# Redesigning an antibody Fv against Vibrio acyl carrier protein

The target is Vibrio acyl carrier protein: MNDSQVFQLIKDAMVELFELDPNDVVLDAHIVDDLELDSIDAVDLIVHLQRQTDIKIKPEEFKSVRRVEDIVAVVLSLVETAEA

The starting Fv, numbered sequentially along each chain: VH: EVQLQESGPSLVKPSQTLSLTCSVTGDSVTSGEWSWIRKFPGNKLEYMGYIETDGSTLYHPSLKSRISITRDTSKNQHYLQLSSVTTEDTATYYCANRPLDYWGEGTLVTVSA VL: DIVLTQSPATLSVTPGDSVSLSCRASQSVHFIFHWYQQKSHESPRLLIKYADELESGIPSRFSGSGSGTDFTLSINSVETEDFGMYFCQQSVNHLFTFGGGTKLEIK

Predicted starting complex, target first:
């Protein structure tokens, strides 16, 4: 998967799972302040992304996540590791 | 539109604490995330750290023992304190929002005996 | 720290020339990568975000490309107002780092 595919996958998941406006799910959007998501929502997103990517995502990898771009970076790094 | 302005002393003596203020207009200091960056002689930029909306901070590891970023909601300001300065801390200091798309004008701070 | 290495350090050109500036990261920053311009006595200005997205108000002669570790800022037909410093920056993690800069100067 390339960069834009990962971003689009995460955006689609967030829109679907959390009923967000697609126009609000941008790379610099703050998860809590802009999107009003919490730690339960983070677990839901992790489970969804694991199903779609076949990549194991540990909750600790999301520990420093604050913005959508942080989620994208975590997933891209995990995809890179899996393909190596 | 967010506007940022640095203020503070232009000259600080070695071993003292450098204290700078960033005044924020066009947004609340508690609704944004705020960064400090400095530019050394020779055009090297260093990201110093930021303060999050919940008040927690993240600092560059090389500065972690000397740096403090705080805010005052009543004045709509955030602050940089850098303790135990040396001449190597001479730089132009900028405040900015965290994604670095709004920057203050910068203030030159010289550390000299 | 993720080290960003910019080249060349100085680029001397005549207005009207087209140029490319390079930035290389010590490890992958994917596309979470940005370019800034800083003219004399001014604050840095964001030009390009996320490797190739032109910031609002920036002339279309600027463009960015690259992903992973190798990035390029291109200026098609340099204008006199473009002379100054250019910095790359990564934000893939919370320890943002900048490149050492490229000085674009008049020949």
């Amino acid at each position: 998967m390339n960069d834009s595919q990962v971003f689009q996958l995460i955006k689609d998941a967030m829109v679907e799972l959390f009923e967000l406006d697609p126009n609000d799910v941008v790379l610099d959007a703050h998860i809590v302040d802009d999107l009003e998501l919490d730690s339960i929502d983070a677990v839901d997103l992790i489970v969804h992304l694991q199903r779609q990517t076949d990549i194991k995502i540990k909750p600790e990898e999301f520990k420093s996540v604050r913005r959508v771009e942080d989620i994208v970076a975590v997933v891209l790094s995990l995809v890179e590791t899996a393909e190596a | 539109e967010v506007q940022l302005q640095e203020s503070g002393p232009s000259l600080v003596k070695p071993s003292q604490t450098l204290s700078l203020t960033c005044s924020v207009t066009g947004d609340s200091v508690t609704s944004g995330e705020w960064s400090w960056i400095r530019k050394f002689p020779g055009n090297k930029l260093e990201y110093m750290g930021y303060i999050e909306t919940d008040g927690s901070t993240l600092y560059h590891p090389s500065l972690k023992s000397r740096i403090s970023i705080t805010r005052d909601t009543s004045k709509n300001q955030h602050y940089l304190q850098l303790s135990s300065v040396t001449t190597e801390d001479t730089a132009t200091y900028y405040c900015a929002n965290r994604p670095l798309d709004y920057w203050g004008e910068g203030t030159l701070v010289t550390v000299s005996a | 720290d993720i080290v960003l290495t910019q080249s060349p350090a100085t680029l001397s050109v005549t207005p009207g020339d087209s140029v490319s500036l390079s930035c290389r990261a010590s490890q992958s920053v994917h596309f979470i990568f940005h370019w800034y311009q800083q003219k004399s006595h001014e604050s840095p200005r964001l030009l390009i975000k996320y490797a190739d997205e032109l910031e609002s108000g920036i002339p279309s002669r600027f463009s960015g490309s690259g992903s992973g570790t190798d990035f390029t800022l291109s200026i098609n037909s340099v204008e006199t107002e473009d002379f100054g410093m250019y910095f790359c920056q990564q934000s893939v993690n919370h320890l943002f780092t900048f490149g050492g800069g490229t000085k674009l100067e008049i020949k």

Every structure and binding effect here is computed rather than measured.

## Trial 1: heavy-chain p.Arg98Tyr; light-chain p.Tyr50Asp, p.His94Trp

Problem: Heavy-chain Arg98 and light-chain Tyr50 both engage target Glu69, while light-chain His94 hydrogen-bonds to target Ser64's backbone. Would these changes mature affinity?

Solution: No, predicted affinity erodes sharply, and no reliable pose emerges. Aspartate may repel Glu69, but its effect is not isolated.

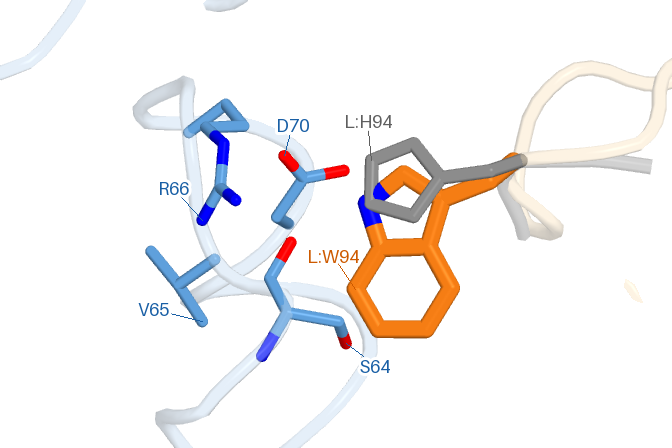
Light-chain p.His94Trp overlaid on the earlier pose, with the old side chain gray, the new orange, and target Ser64, Val65, Arg66 and Asp70 blue. Only one of the repeated predictions is pictured each time, with dashes for its possible hydrogen bonds; the text counts only contacts that most of the models share.

## Trial 2: heavy-chain p.Glu33Gln, p.Glu52Trp; light-chain p.Tyr50Trp

Problem: Heavy-chain Glu33 and Glu52 form salt bridges with target Arg67 and Arg66, respectively. Light-chain Tyr50 lies against target Leu27 and Glu69. Worth changing?

Solution: Probably not; predicted binding falls steeply, and the pose is uncertain. Removing two charge pairs plausibly contributes.

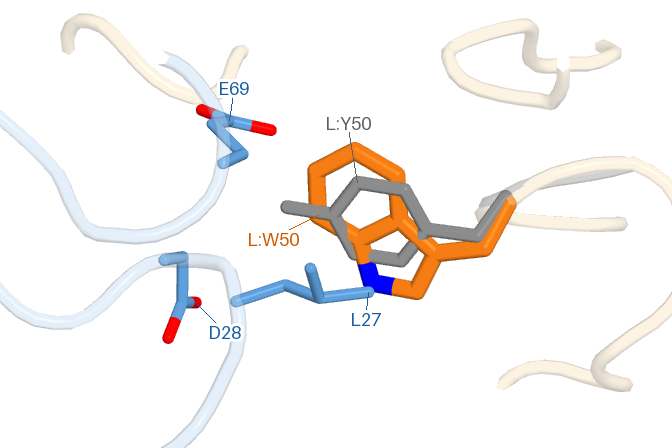
Light-chain p.Tyr50Trp overlaid on the earlier pose, beside target Leu27, Asp28 and Glu69.

## Trial 3: heavy-chain p.Thr53Ile; light-chain p.Tyr50Leu, p.Ser91Met

Problem: Heavy-chain Thr53 hydrogen-bonds to target Asp33, and light-chain Tyr50 to target Glu69, which light-chain Ser91 grazes. Do these changes undermine the current lead?

Solution: Yes, severely in the prediction, which settles on no pose. Three hydroxyl-bearing side chains become hydrophobic, probably a poor match for acidic partners.

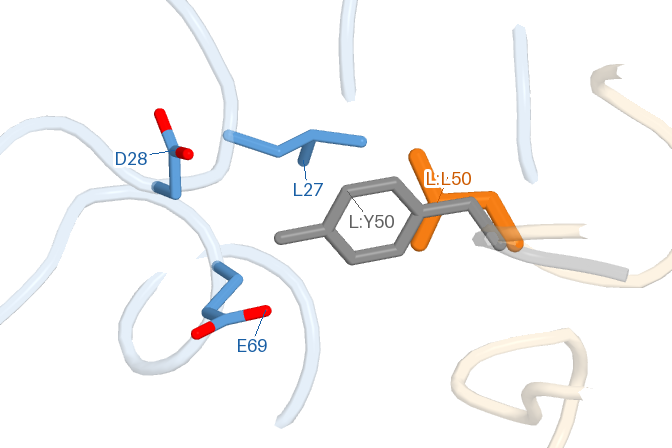
Light-chain p.Tyr50Leu overlaid on the earlier pose, beside target Leu27, Asp28 and Glu69.

## Trial 4: heavy-chain p.Glu33Leu; light-chain p.Ser28Gly, p.Tyr50Phe

Problem: Heavy-chain Glu33 engages target His30 and Arg67. Light-chain Ser28 brushes target Glu80, and light-chain Tyr50 hydrogen-bonds to target Glu69. Is this set affinity-maturing?

Solution: No, computed affinity drops greatly, with no dependable pose. Phenylalanine keeps the ring but lacks the hydroxyl, and leucine cannot pair with arginine; either loss could matter.

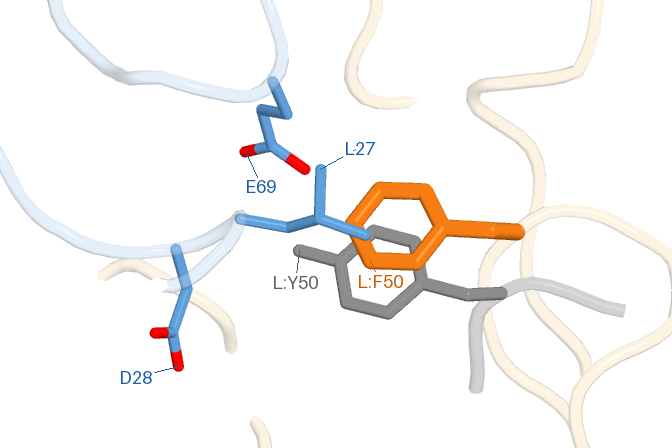
Light-chain p.Tyr50Phe with target Leu27, Asp28 and Glu69.

## Trial 5: heavy-chain p.Glu52Tyr

Problem: Glu52, in CDR-H2, rests against target Arg66 and forms a salt bridge with it. Is tyrosine worth trying?

Solution: Probably not; binding is predicted to fall, and the pose is unresolved. Aromatic rings can stack on arginine, but this site apparently prefers a negative charge.

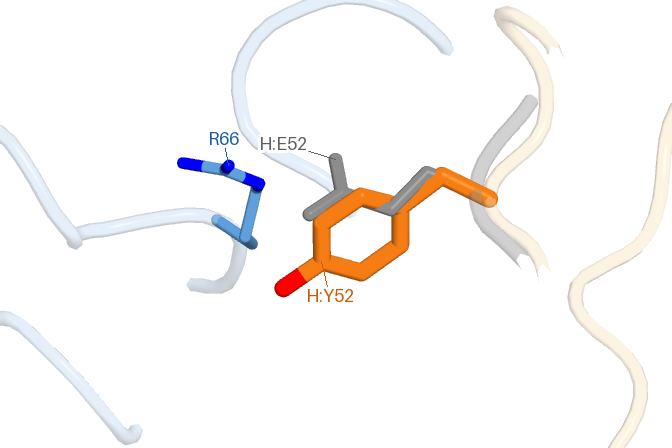
Heavy-chain p.Glu52Tyr with target Arg66.

## Trial 6: heavy-chain p.Glu52Asp; light-chain p.Phe31Leu, p.Glu53Tyr

Problem: Heavy-chain Glu52 pairs with target Arg66. Light-chain Phe31 nestles among target Asp3, Leu27, Val72 and Leu76, and light-chain Glu53 skims that Leu27. Do the replacements undercut these contacts?

Solution: Yes, a large loss is predicted, without a trustworthy pose. Aspartate may reach Arg66 poorly, and leucine may underfill the largely hydrophobic patch.

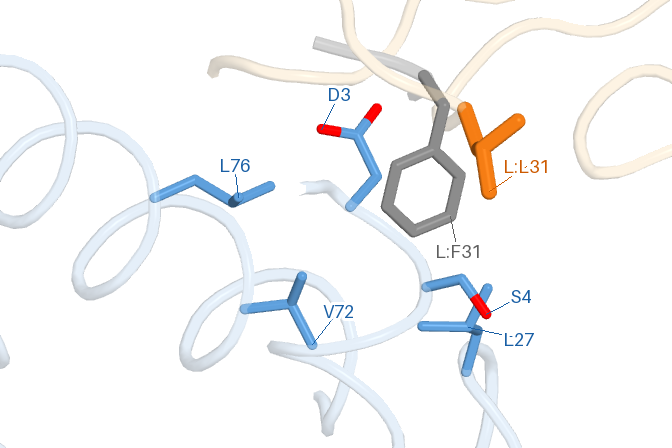
Light-chain p.Phe31Leu with target Asp3, Leu27, Val72 and Leu76.

## Trial 7: heavy-chain p.Arg98Tyr; light-chain p.Ser91Tyr, p.Leu95Arg

Problem: Heavy-chain Arg98 bridges to target Glu69 but sits against positively charged target Arg67. Light-chain Ser91 hardly reaches Glu69, and light-chain Leu95 has no stable contact. Would affinity mature?

Solution: No, modelled affinity erodes, and placement is unclear. Tyrosine at heavy-chain 98 presumably relieves repulsion but also sacrifices the bridge.

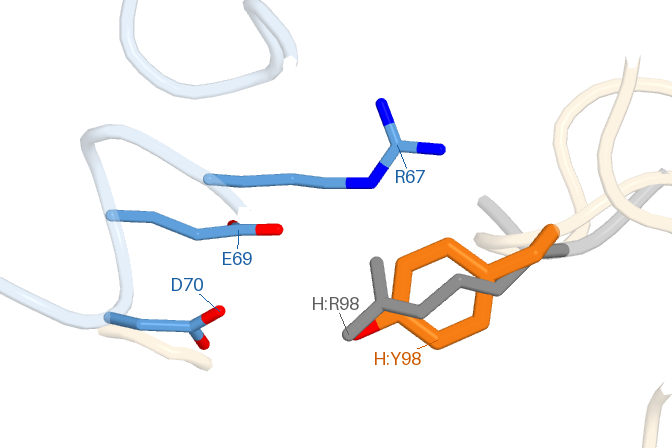
Heavy-chain p.Arg98Tyr overlaid on the earlier pose, beside target Arg67, Glu69 and Asp70.

## Trial 8: heavy-chain p.Glu33Asp, p.Arg98Lys; light-chain p.His30Thr

Problem: Heavy-chain Glu33 and Arg98 pair with target Arg67 and Glu69. Light-chain His30 covers target Ala73 and Leu76 and hydrogen-bonds to Ser77. Are these swaps worthwhile?

Solution: Probably not; expected binding plunges, and no clear pose remains. Keeping charge need not preserve geometry, and threonine may cover less of the target helix.

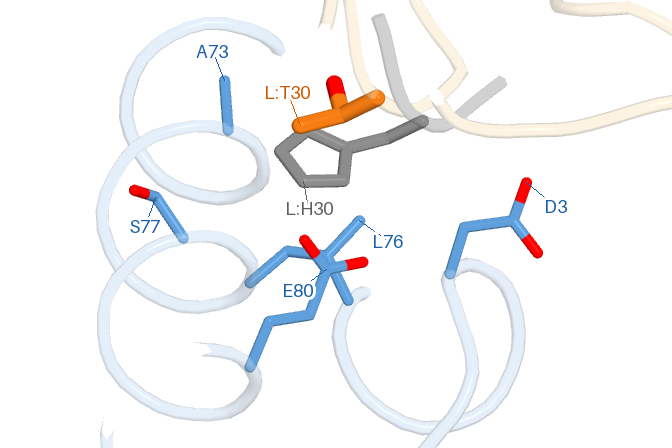
Light-chain p.His30Thr with target Ala73, Leu76, Ser77 and Glu80.

## Trial 9: heavy-chain p.Tyr50Asn, p.Arg98Asp; light-chain p.Ser91Arg

Problem: Heavy-chain Tyr50 has no lasting contact, heavy-chain Arg98 touches target Arg67 and Glu69, and light-chain Ser91 grazes Glu69. Does this combination undermine the current lead?

Solution: No, it is predicted to build on it, and all three changes carry forward. Heavy-chain Asp98 makes a backbone hydrogen bond with Arg67, while light-chain Arg91 takes over the Glu69 bridge, though it too lies near Arg67. Heavy-chain Asn50 brushes target Arg66. New hydrogen bonds join heavy-chain Glu52 to target His30 and light-chain Tyr50 to target Asp28's backbone. Moving the positive charge from CDR-H3 to CDR-L3 may better match the target's neighbouring opposite charges.

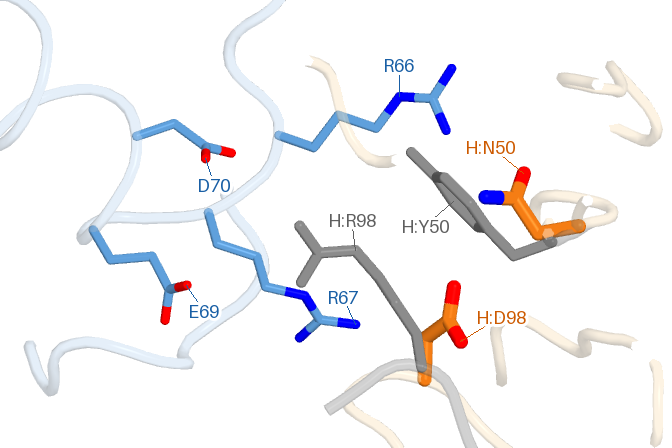
Heavy-chain p.Arg98Asp and p.Tyr50Asn with target Arg66, Arg67, Glu69 and Asp70.

## Trial 10: heavy-chain p.Leu58Arg; light-chain p.Tyr50Asn, p.Asn93Lys

Problem: Light-chain Tyr50 now contacts target Leu27, Asp28 and Glu69. Heavy-chain Leu58 and light-chain Asn93 skim target Arg66 and Ser64, respectively. Would these changes count as affinity-maturing?

Solution: No, predicted affinity erodes badly, with no convincing pose. Losing the ring, or adding positive charge near Arg66, could be responsible.

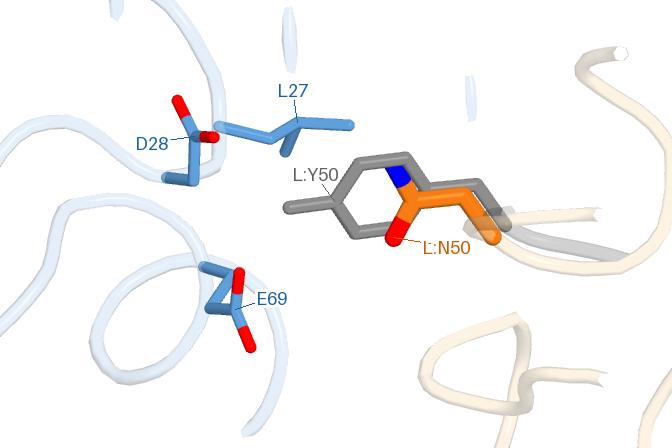
Light-chain p.Tyr50Asn overlaid on the earlier pose, beside target Leu27, Asp28 and Glu69.

## Trial 11: heavy-chain p.Glu33Lys

Problem: Glu33, in CDR-H1, hydrogen-bonds to target His30 and pairs with target Arg67. Is reversing its charge worth it?

Solution: Probably not; binding is predicted to fall. Light-chain His94 gains contact with target Asp70, but Lys33 sits near Arg67 without an acidic partner, likely trading attraction for repulsion.

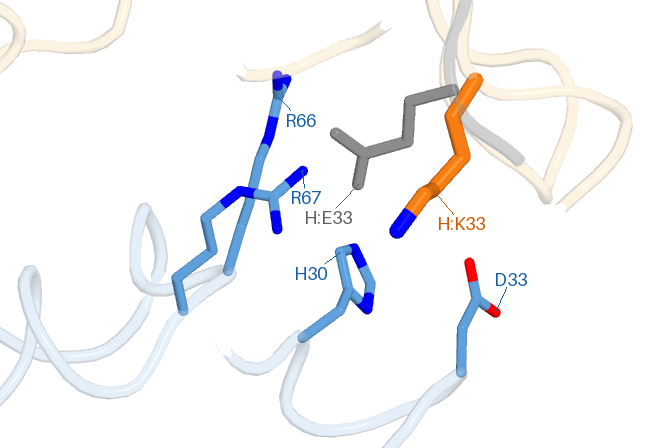
Heavy-chain p.Glu33Lys with target His30, Asp33, Arg66 and Arg67.

## Trial 12: heavy-chain p.Pro99Leu

Problem: Pro99, in CDR-H3, lightly contacts target Asp28 and Arg67. Does leucine undermine the current lead?

Solution: Yes, the predicted setback is large, and the pose is indeterminate. The old contacts do not explain this; in this sequence, proline may help shape the loop.

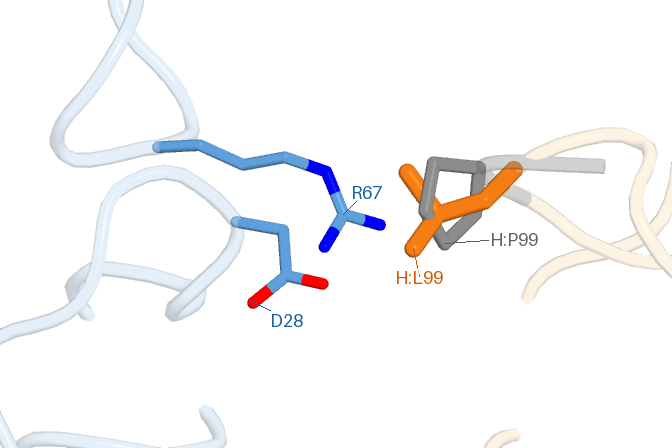
Heavy-chain p.Pro99Leu with target Asp28 and Arg67.

## Trial 13: heavy-chain p.Glu33Lys, p.Thr53Ser, p.Pro99Leu

Problem: In the heavy chain, Glu33 engages target His30 and Arg67, Thr53 leans on and hydrogen-bonds to target Asp33, and Pro99 grazes target Asp28 and Arg67. Would changing all three mature affinity?

Solution: Yes, predicted affinity matures, and this becomes the current lead. Lys33 remains near Arg67 but lies against His30 and now forms a salt bridge with target Asp33. Ser53 keeps the hydrogen bond, Leu99 presses against Asp28 and Arg67, and heavy-chain Asp98 exchanges its backbone bond with Arg67 for a salt bridge.

Two of these changes lose individually, so their effects depend on context. The smaller serine may give lysine access to Asp33, though no variant tests serine alone.

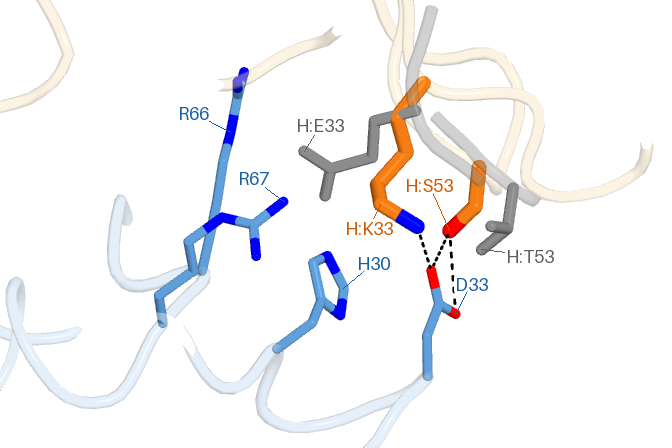
Heavy-chain p.Glu33Lys and p.Thr53Ser with target His30, Asp33, Arg66 and Arg67.

## Trial 14: light-chain p.Asn93Asp

Problem: Asn93, in CDR-L3, has no persistent target contact in the current lead. Is aspartate worth it?

Solution: Probably, yes. A gain in binding is predicted, and the change is kept. Asp93 also lacks a regular partner, although light-chain framework Ser67 regains the hydrogen bond to target Asp3 seen in the starting design. Direct contacts do not explain the gain.

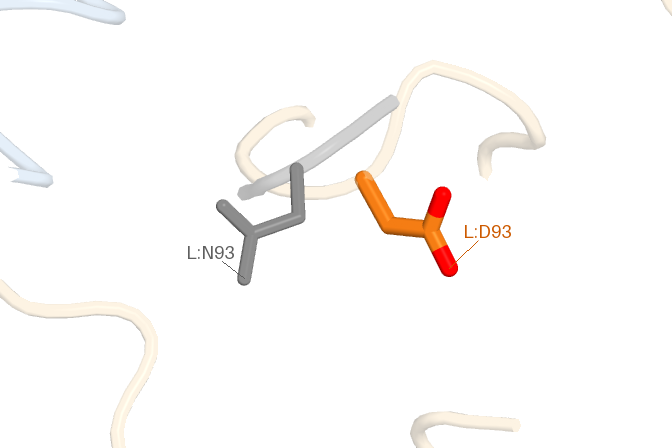
Light-chain p.Asn93Asp, with no target residue close enough to draw.

## Trial 15: heavy-chain p.Asp101Ala; light-chain p.Ile32Leu, p.Asp52Asn

Problem: Light-chain Ile32 rests on target Glu69, while neither aspartate consistently touches the target. Do these changes undermine the current lead?

Solution: No, the variant is predicted to keep pace, and the current lead stays. Leu32 preserves the packing, as might be expected of a similar side chain. Light-chain Ser67 loses its bond to target Asp3, suggesting that this bond is not decisive.

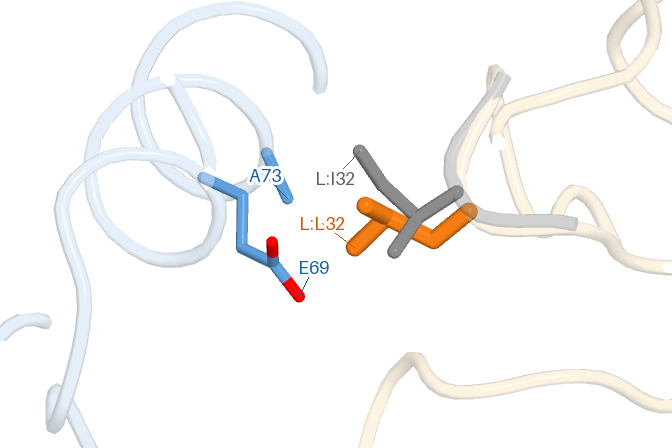
Light-chain p.Ile32Leu with target Glu69 and Ala73.

## What this target wants

The best design comes from trial 14 and is predicted to far surpass the start, with a confidently modelled interface. It carries heavy-chain p.Glu33Lys, p.Tyr50Asn, p.Thr53Ser, p.Arg98Asp and p.Pro99Leu, plus light-chain p.Ser91Arg and p.Asn93Asp.

Its sequence: VH: EVQLQESGPSLVKPSQTLSLTCSVTGDSVTSGKWSWIRKFPGNKLEYMGNIESDGSTLYHPSLKSRISITRDTSKNQHYLQLSSVTTEDTATYYCANDLLDYWGEGTLVTVSA VL: DIVLTQSPATLSVTPGDSVSLSCRASQSVHFIFHWYQQKSHESPRLLIKYADELESGIPSRFSGSGSGTDFTLSINSVETEDFGMYFCQQRVDHLFTFGGGTKLEIK

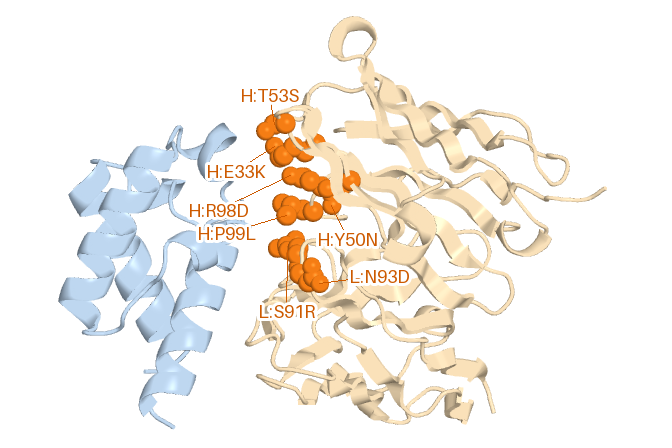
The final complex, target pale blue and binder pale orange, with side chains that differ from the start as orange spheres.

The predictions favor matched charges: heavy-chain Glu52 and Asp98 facing target Arg66 and Arg67, light-chain Arg91 facing target Glu69, and heavy-chain Lys33 facing target Asp33. Small polar residues at heavy-chain 50 and 53 add hydrogen bonds, and aspartate is favored at light-chain 93 for unclear reasons.

They also favor keeping the light-chain rings: His30 along the target helix, Phe31 on the hydrophobic patch, and Tyr50 against target Leu27 and Glu69. Every replacement of these fares much worse, though always alongside other changes.

They argue against removing a salt bridge without supplying another, and against introducing heavy-chain Lys33 or Leu99 alone; here those two are favored only together and with heavy-chain Ser53.